# Mutating a helical minibinder against Alvin_1742

The target is the UPF0251 protein Alvin_1742 from Allochromatium.

Target sequence: MPRHRRTRRIGFDPGELCFKPCGRRGRQLETLTLRPDELEALRLMDLEGLYQEEAAERLGVSRTTLSRTLARARQTVAAALIGGRRLVLEPPSPPSVVEQNQE

Starting binder: QQEEEEEEEENEELRREIRRLNRQATKMFLRYIYRRRNRGEETEEEEERDRRAIRKMKSKFRRVIFLKRRLRAREAAEARRRRRQ

Co-folded model of the target and the binder:
Amino acid sequence: MPRHRRTRRIGFDPGELCFKPCGRRGRQLETLTLRPDELEALRLMDLEGLYQEEAAERLGVSRTTLSRTLARARQTVAAALIGGRRLVLEPPSPPSVVEQNQE
Amino acid sequence: QQEEEEEEEENEELRREIRRLNRQATKMFLRYIYRRRNRGEETEEEEERDRRAIRKMKSKFRRVIFLKRRLRAREAAEARRRRRQ
Repeated sequence: MPRHRRTRRIGFDPGELCFKPCGRRGRQLETLTLRPDELEALRLMDLEGLYQEEAAERLGVSRTTLSRTLARARQTVAAALIGGRRLVLEPPSPPSVVEQNQE
Repeated sequence: QQEEEEEEEENEELRREIRRLNRQATKMFLRYIYRRRNRGEETEEEEERDRRAIRKMKSKFRRVIFLKRRLRAREAAEARRRRRQ
């Protein structure tokens, strides 16, 4: 079943981070999103310390694409932390998604 | 001339420092995320640890921003001098 299709679960948000008083009802909080490839780029480059060429190869992208992805990812993290924003870590998509969204 | 070479050397050193600090800050962020996602249940101790980690990350990112502003100011001054030449 799709990960979201039954959000009747108890209000639990495993992919959301808040760096300011979240009791502000996330309302006027601007939401920033990290995609799975952005998070993985940060992991490969900034945690594992790989060279760009190796990280790009593992992600299946060009070095130029990795560089842009990394820059955006770093900017997003900094903005969320310093600006006190909601940061959502997007879940990875299944490899071959059979979307039978019969809503 | 010589002054311009020294300024560029200093700018390059500043860029290197900014990159190093930015990498350290995102590394702290990634470790925080990993710990948070592997946590089974929230406790007061873990919440306090989270607050400390966030404070440290913010401090590091603030320093990165400070150095970036310093670099921008230096580059702007160089640009003004070039326009006069």

Every structure here, and every gain, loss or tie in binding, is computed rather than measured.

## The two helices and the target's hydrophobic surface

Step 1 puts K27P and Y32R into the binder. Predicted affinity is far lower than for the starting design, which remains the baseline. Originally, binder Lys27 rests on target Leu47 and binder Tyr32 on target Leu17. The variant cannot be placed reliably, but proline probably disrupts helix 1, and arginine may be a poor substitute for a ring beside leucine.

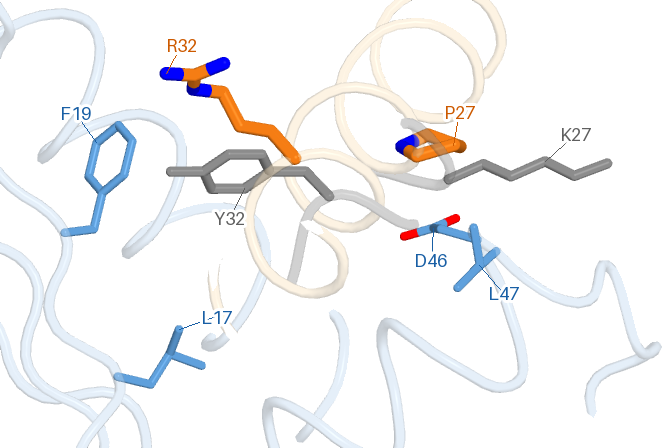
K27P and Y32R near target Leu17, Phe19, Asp46 and Leu47, with old side chains gray, new ones orange and target residues blue. The close-ups each come from a single predicted structure, whose polar contacts are dashed; the text counts only contacts that most of the models share.

Step 2 tries I54R and F61L on helix 2, and the model expects greatly diminished binding. In the baseline, binder Ile54 meets target Phe19, while binder Phe61 covers target Val77, Ala78, Leu81 and Ile82. No trustworthy complex emerges, though adding charge and removing a ring could both hurt on such a greasy surface.

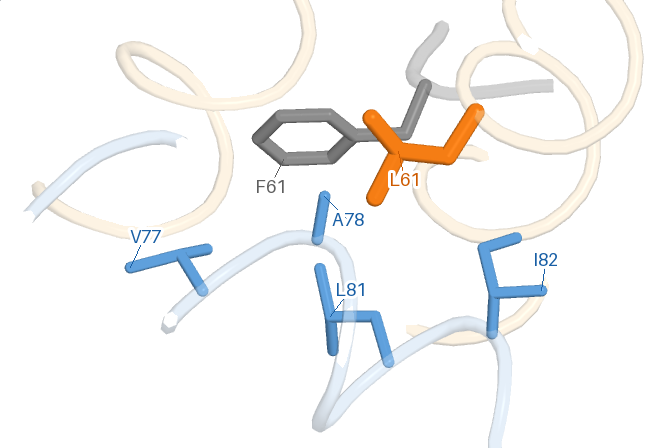
F61L with target Val77, Ala78, Leu81 and Ile82.

Step 3 pairs R23P with I33A, and predicted affinity goes down. Binder Pro23 touches target Arg74 instead of Asp46. Binder Ile33 spans target Leu17 and Leu89, whereas alanine only grazes the former. Lost hydrophobic contact and a proline inside a helix are both plausible causes.

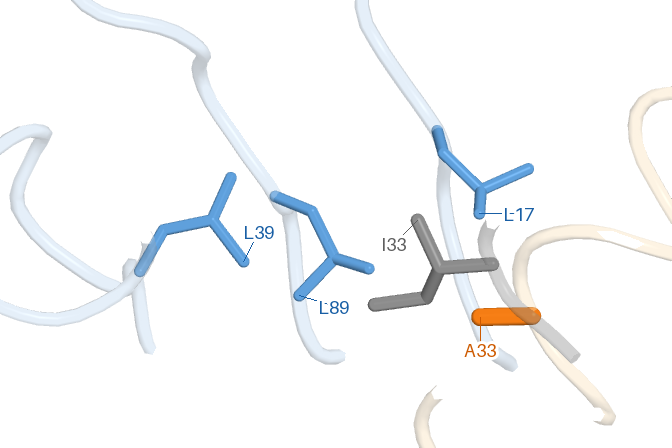
I33A with target Leu17, Leu39 and Leu89.

Step 4 makes R23K and K60L. This variant's computed affinity is higher, and it becomes the baseline. Binder Lys23 still lies against target Asp46, but without the arginine's close approach to target Arg74, which binder Asn22 now touches. Reduced repulsion may help. Binder position 60 has no consistent target contact either way, although leucine could contribute through the binder's fold.

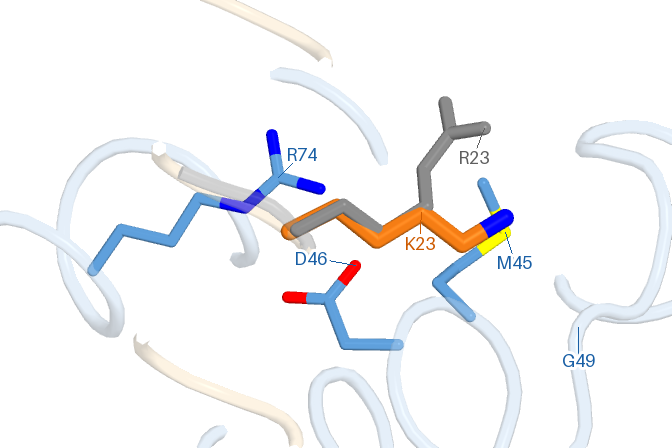
R23K with target Met45, Asp46 and Arg74.

## The binder's loop and the helices on either side

Step 5 introduces G40E and I54F, with binding expected to be essentially unaltered, so neither is kept. Binder Phe54 sits against target Phe19 just as isoleucine does. In the binder's loop, Glu40 only brushes target Arg6, perhaps too lightly for the opposite charges to matter.

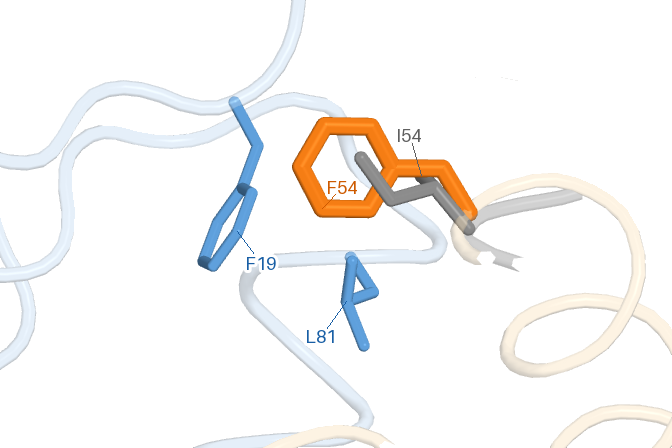
I54F with target Phe19 and Leu81.

Step 6 tests R36A and E42H. Predicted affinity stays about the same, and the baseline stands. Alanine gives up binder Arg36's contact with target Phe12, which suggests that this contact is dispensable. Binder position 42 has no lasting partner on the target before or after.

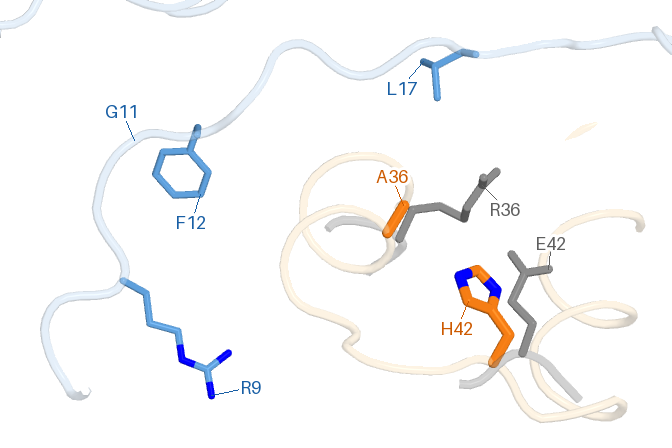
R36A and E42H with target Arg9, Gly11, Phe12 and Leu17.

Step 7 combines E6A with K58R. Modelled affinity roughly matches the baseline's, and the pair is dropped. Binder Lys58 lies against target Leu81 and Ile82. Arginine keeps the first contact and hydrogen bonds to the backbone of target Phe19 and Leu81. Such bonds may add little when they merely replace bonds to water. Binder position 6 stays out of the interface.

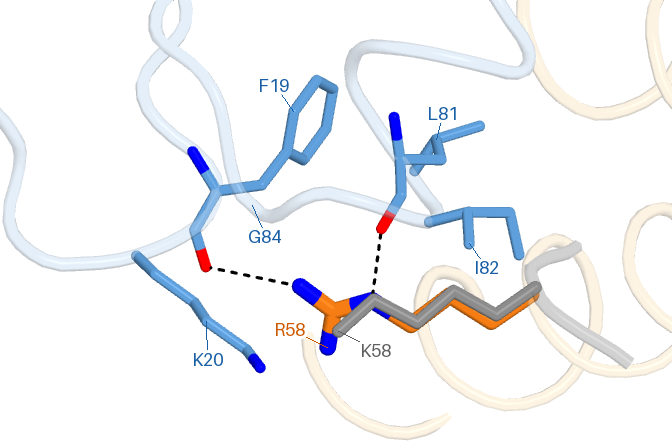
K58R with target Phe19, Leu81 and Ile82.

Given I33V and E42V in step 8, the model expects much the same binding, and neither carries forward. Binder Val33 loses target Leu17 but holds on to target Leu89, so a slightly smaller branched side chain seems adequate. Binder position 42 again contributes no regular contact.

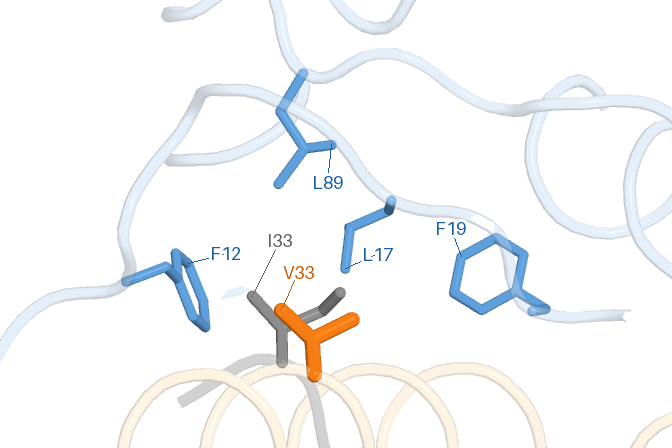
I33V with target Phe12, Leu17, Phe19 and Leu89.

## Around target Leu47, Leu81 and Ile82

Step 9 brings in R31Y and K58W, and predicted affinity falls sharply. In the baseline, binder Arg31 leans on target Leu47, and binder Lys58 on target Leu81 and Ile82. The variant has no dependable bound arrangement to inspect. A rigid tryptophan may not fit where a flexible lysine does, but the tyrosine could share the blame.

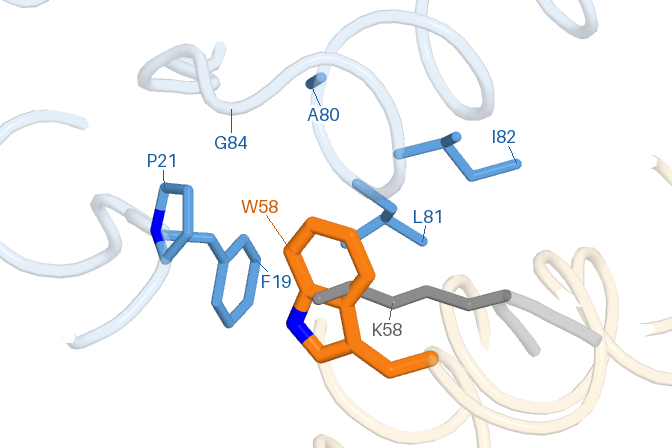
K58W with target Phe19, Pro21, Leu81 and Ile82.

Step 10 makes E42M and K58E, for a computed affinity far below the baseline's. Binder Glu58 leaves target Leu81 and Ile82 and only skims target Lys20, Pro21 and Cys22. Binder Lys23 and Met57 also lose their contacts, although binder Tyr34 gains one with target Arg43. Since binder Met42 has no steady contact and that position has tolerated other mutations, the shorter, negative side chain at 58 is the likelier cause.

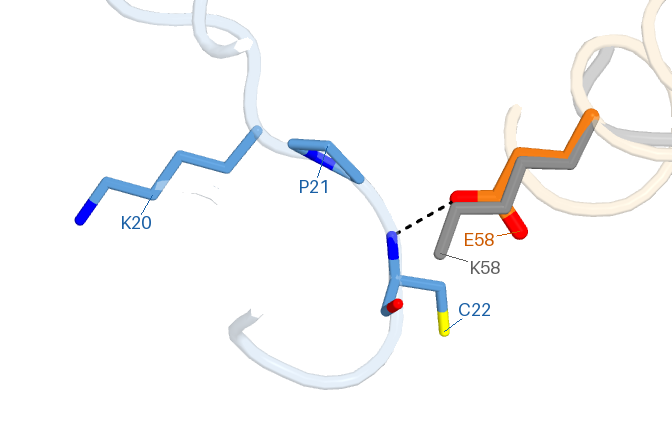
K58E near target Lys20, Pro21 and Cys22, with the old binder overlaid on the new pose.

With R31F and F61L in step 11, binding is expected to be greatly diminished. Binder Phe31 preserves the contact with target Leu47. Binder Leu61 still reaches target Ala78, Leu81 and Ile82, but no longer Val77. Both variants containing F61L fare very badly, suggesting that this patch needs the full ring, though neither tests that mutation alone.

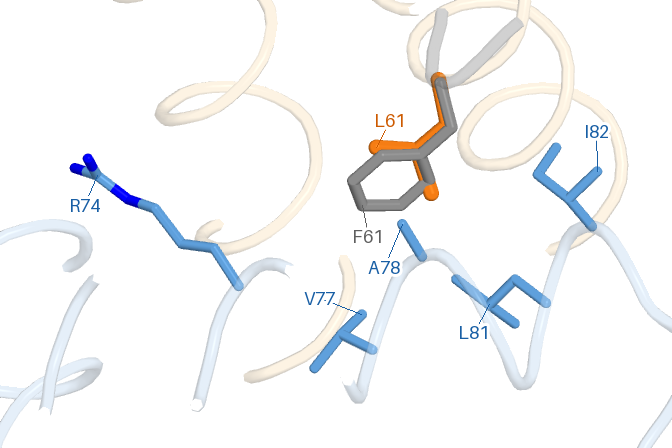
F61L with target Arg74, Val77, Ala78, Leu81 and Ile82.

## Around target Asp46, Arg74 and Phe19

Step 12 tries N22Y and T26R, and predicted affinity drops. Binder Thr26 nestles among target Leu42, Asp46 and Arg74, hydrogen bonding to the aspartate. Arginine forms a salt bridge there instead, but brings its positive charge near target Arg74. Binder Tyr22 hydrogen bonds to the backbone of target Arg74 and Ala78. The binder shifts, and its Lys23, Ile54 and Met57 lose their contacts while others form. The larger side chains apparently buy their new bonds at the expense of the overall fit.

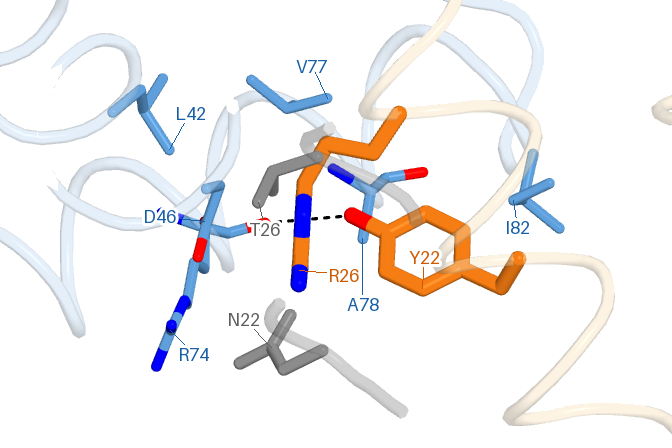
T26R and N22Y with target Leu42, Asp46, Arg74, Val77, Ala78 and Ile82.

Step 13 pairs K27R with R31N. Modelled affinity is about level with the baseline's, so both are left behind. Binder Lys27 and Arg31 rest on target Leu47, whereas their replacements hardly reach it. Those two contacts therefore seem to contribute little.

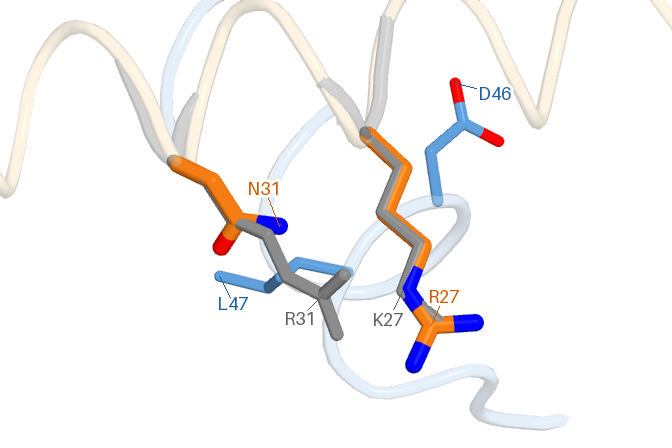
K27R and R31N with target Asp46 and Leu47.

Given R19D and I54F in step 14, the model expects improved binding, and both join the baseline. Binder Arg19 has no stable contact, but Asp19 forms a salt bridge with target Arg74. Binder Phe54 now touches target Leu81 as well as Phe19. Because I54F brings no gain alongside G40E in step 5, the salt bridge is the more tempting explanation, but the broader ring contact may also count.

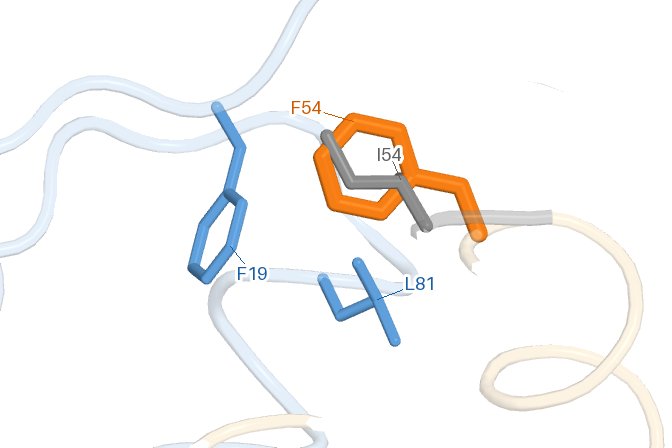
I54F beside target Phe19 and Leu81.

## Helix 1, from target Pro14 to Asp46

Step 15 combines I33A with R37M, and predicted affinity goes down steeply. Binder Arg37 hydrogen bonds to the backbone of target Asp13 and lies against target Pro14. Methionine's side chain cannot donate that bond, and in a shifted complex it meets target Ile10 and Leu89. Binder Ala33 loses target Leu17 and scarcely reaches Leu89. Either loss could loosen this end of the helix.

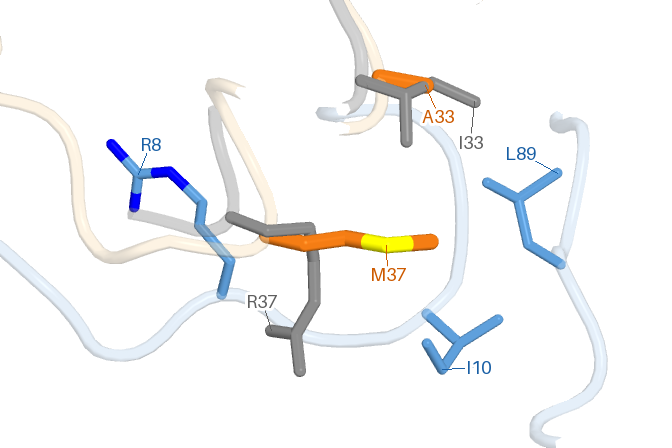
R37M and I33A near target Arg8, Ile10 and Leu89, with the old binder overlaid on the new pose.

Step 16 makes R37F and G40E. Computed affinity is far lower than the baseline's. Binder Phe37 settles against target Gly11 and Phe12, giving up the backbone hydrogen bond, and binder Glu40 finds no steady partner. G40E is tolerated in step 5, so the evidence points to the arginine: hydrophobic contact does not appear to replace its hold on the target loop.

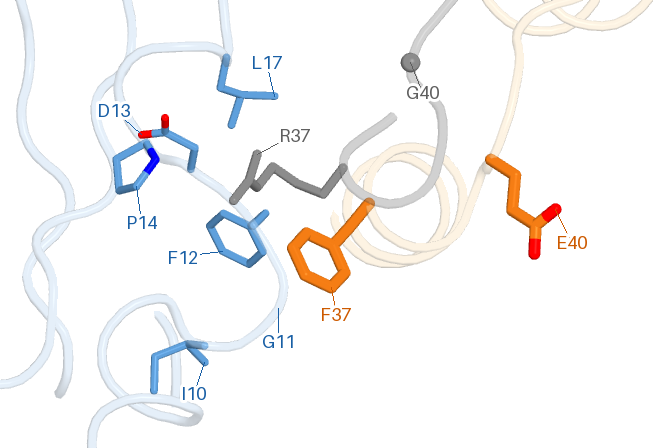
R37F and G40E with target Gly11, Phe12, Asp13 and Pro14.

With K23R and G40E in step 17, expected binding is virtually unaltered, and the baseline is retained. Binder Arg23 touches target Asp46 as lysine does, and binder Glu40 again has no regular contact, which strengthens the case against R37F. This reversal also cautions against crediting step 4 to lysine alone. K60L may have mattered, or binder Asp19 may now offset the repulsion from target Arg74.

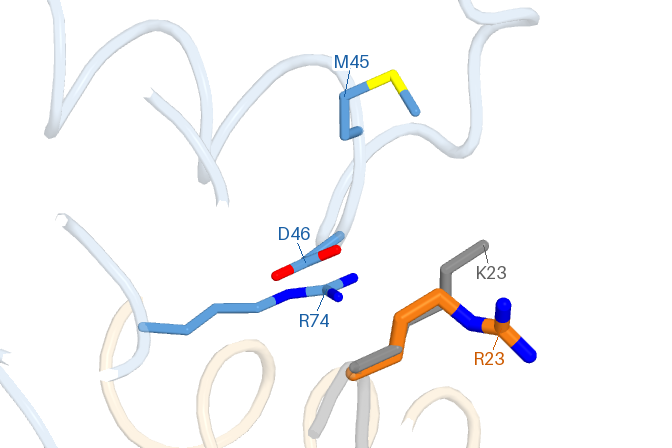
K23R with target Met45, Asp46 and Arg74.

## The whole interface

The best design comes from step 14 and carries R19D, R23K, I54F and K60L. It is predicted to bind far better than the starting design, with a confidently modelled interface.

Final binder: QQEEEEEEEENEELRREIDRLNKQATKMFLRYIYRRRNRGEETEEEEERDRRAFRKMKSLFRRVIFLKRRLRAREAAEARRRRRQ

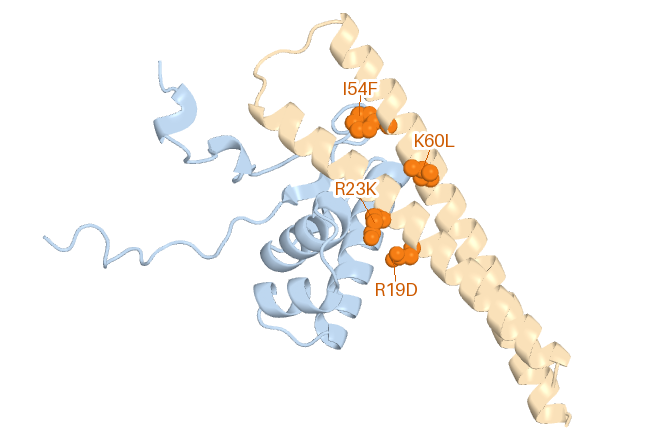
The final complex, with the target pale blue, the binder pale orange and side chains that differ from the start as orange spheres.

The predictions favor a well-filled hydrophobic center. Binder Phe61 covers target Val77, Ala78, Leu81 and Ile82, supported by binder Phe29, Leu30 and Met57, which these steps leave untested. Binder position 54 suits phenylalanine or isoleucine against target Phe19, and position 33 suits isoleucine or valine against target Leu89.

Around that center, they favor specific polar side chains on the binder: Arg37 for the backbone of target Asp13, a compact Thr26 for target Asp46, and Asp19 opposite target Arg74. Binder positions 23 and 58 accept either lysine or arginine, while loop positions 40 and 42 seem permissive.

Judging from paired mutations, the predictions disfavor prolines in the binder's helix 1, alanine at 33, leucine at 61, arginine at 54, hydrophobic replacements at 37, glutamate or tryptophan at 58, and added bulk at 22 and 26 together.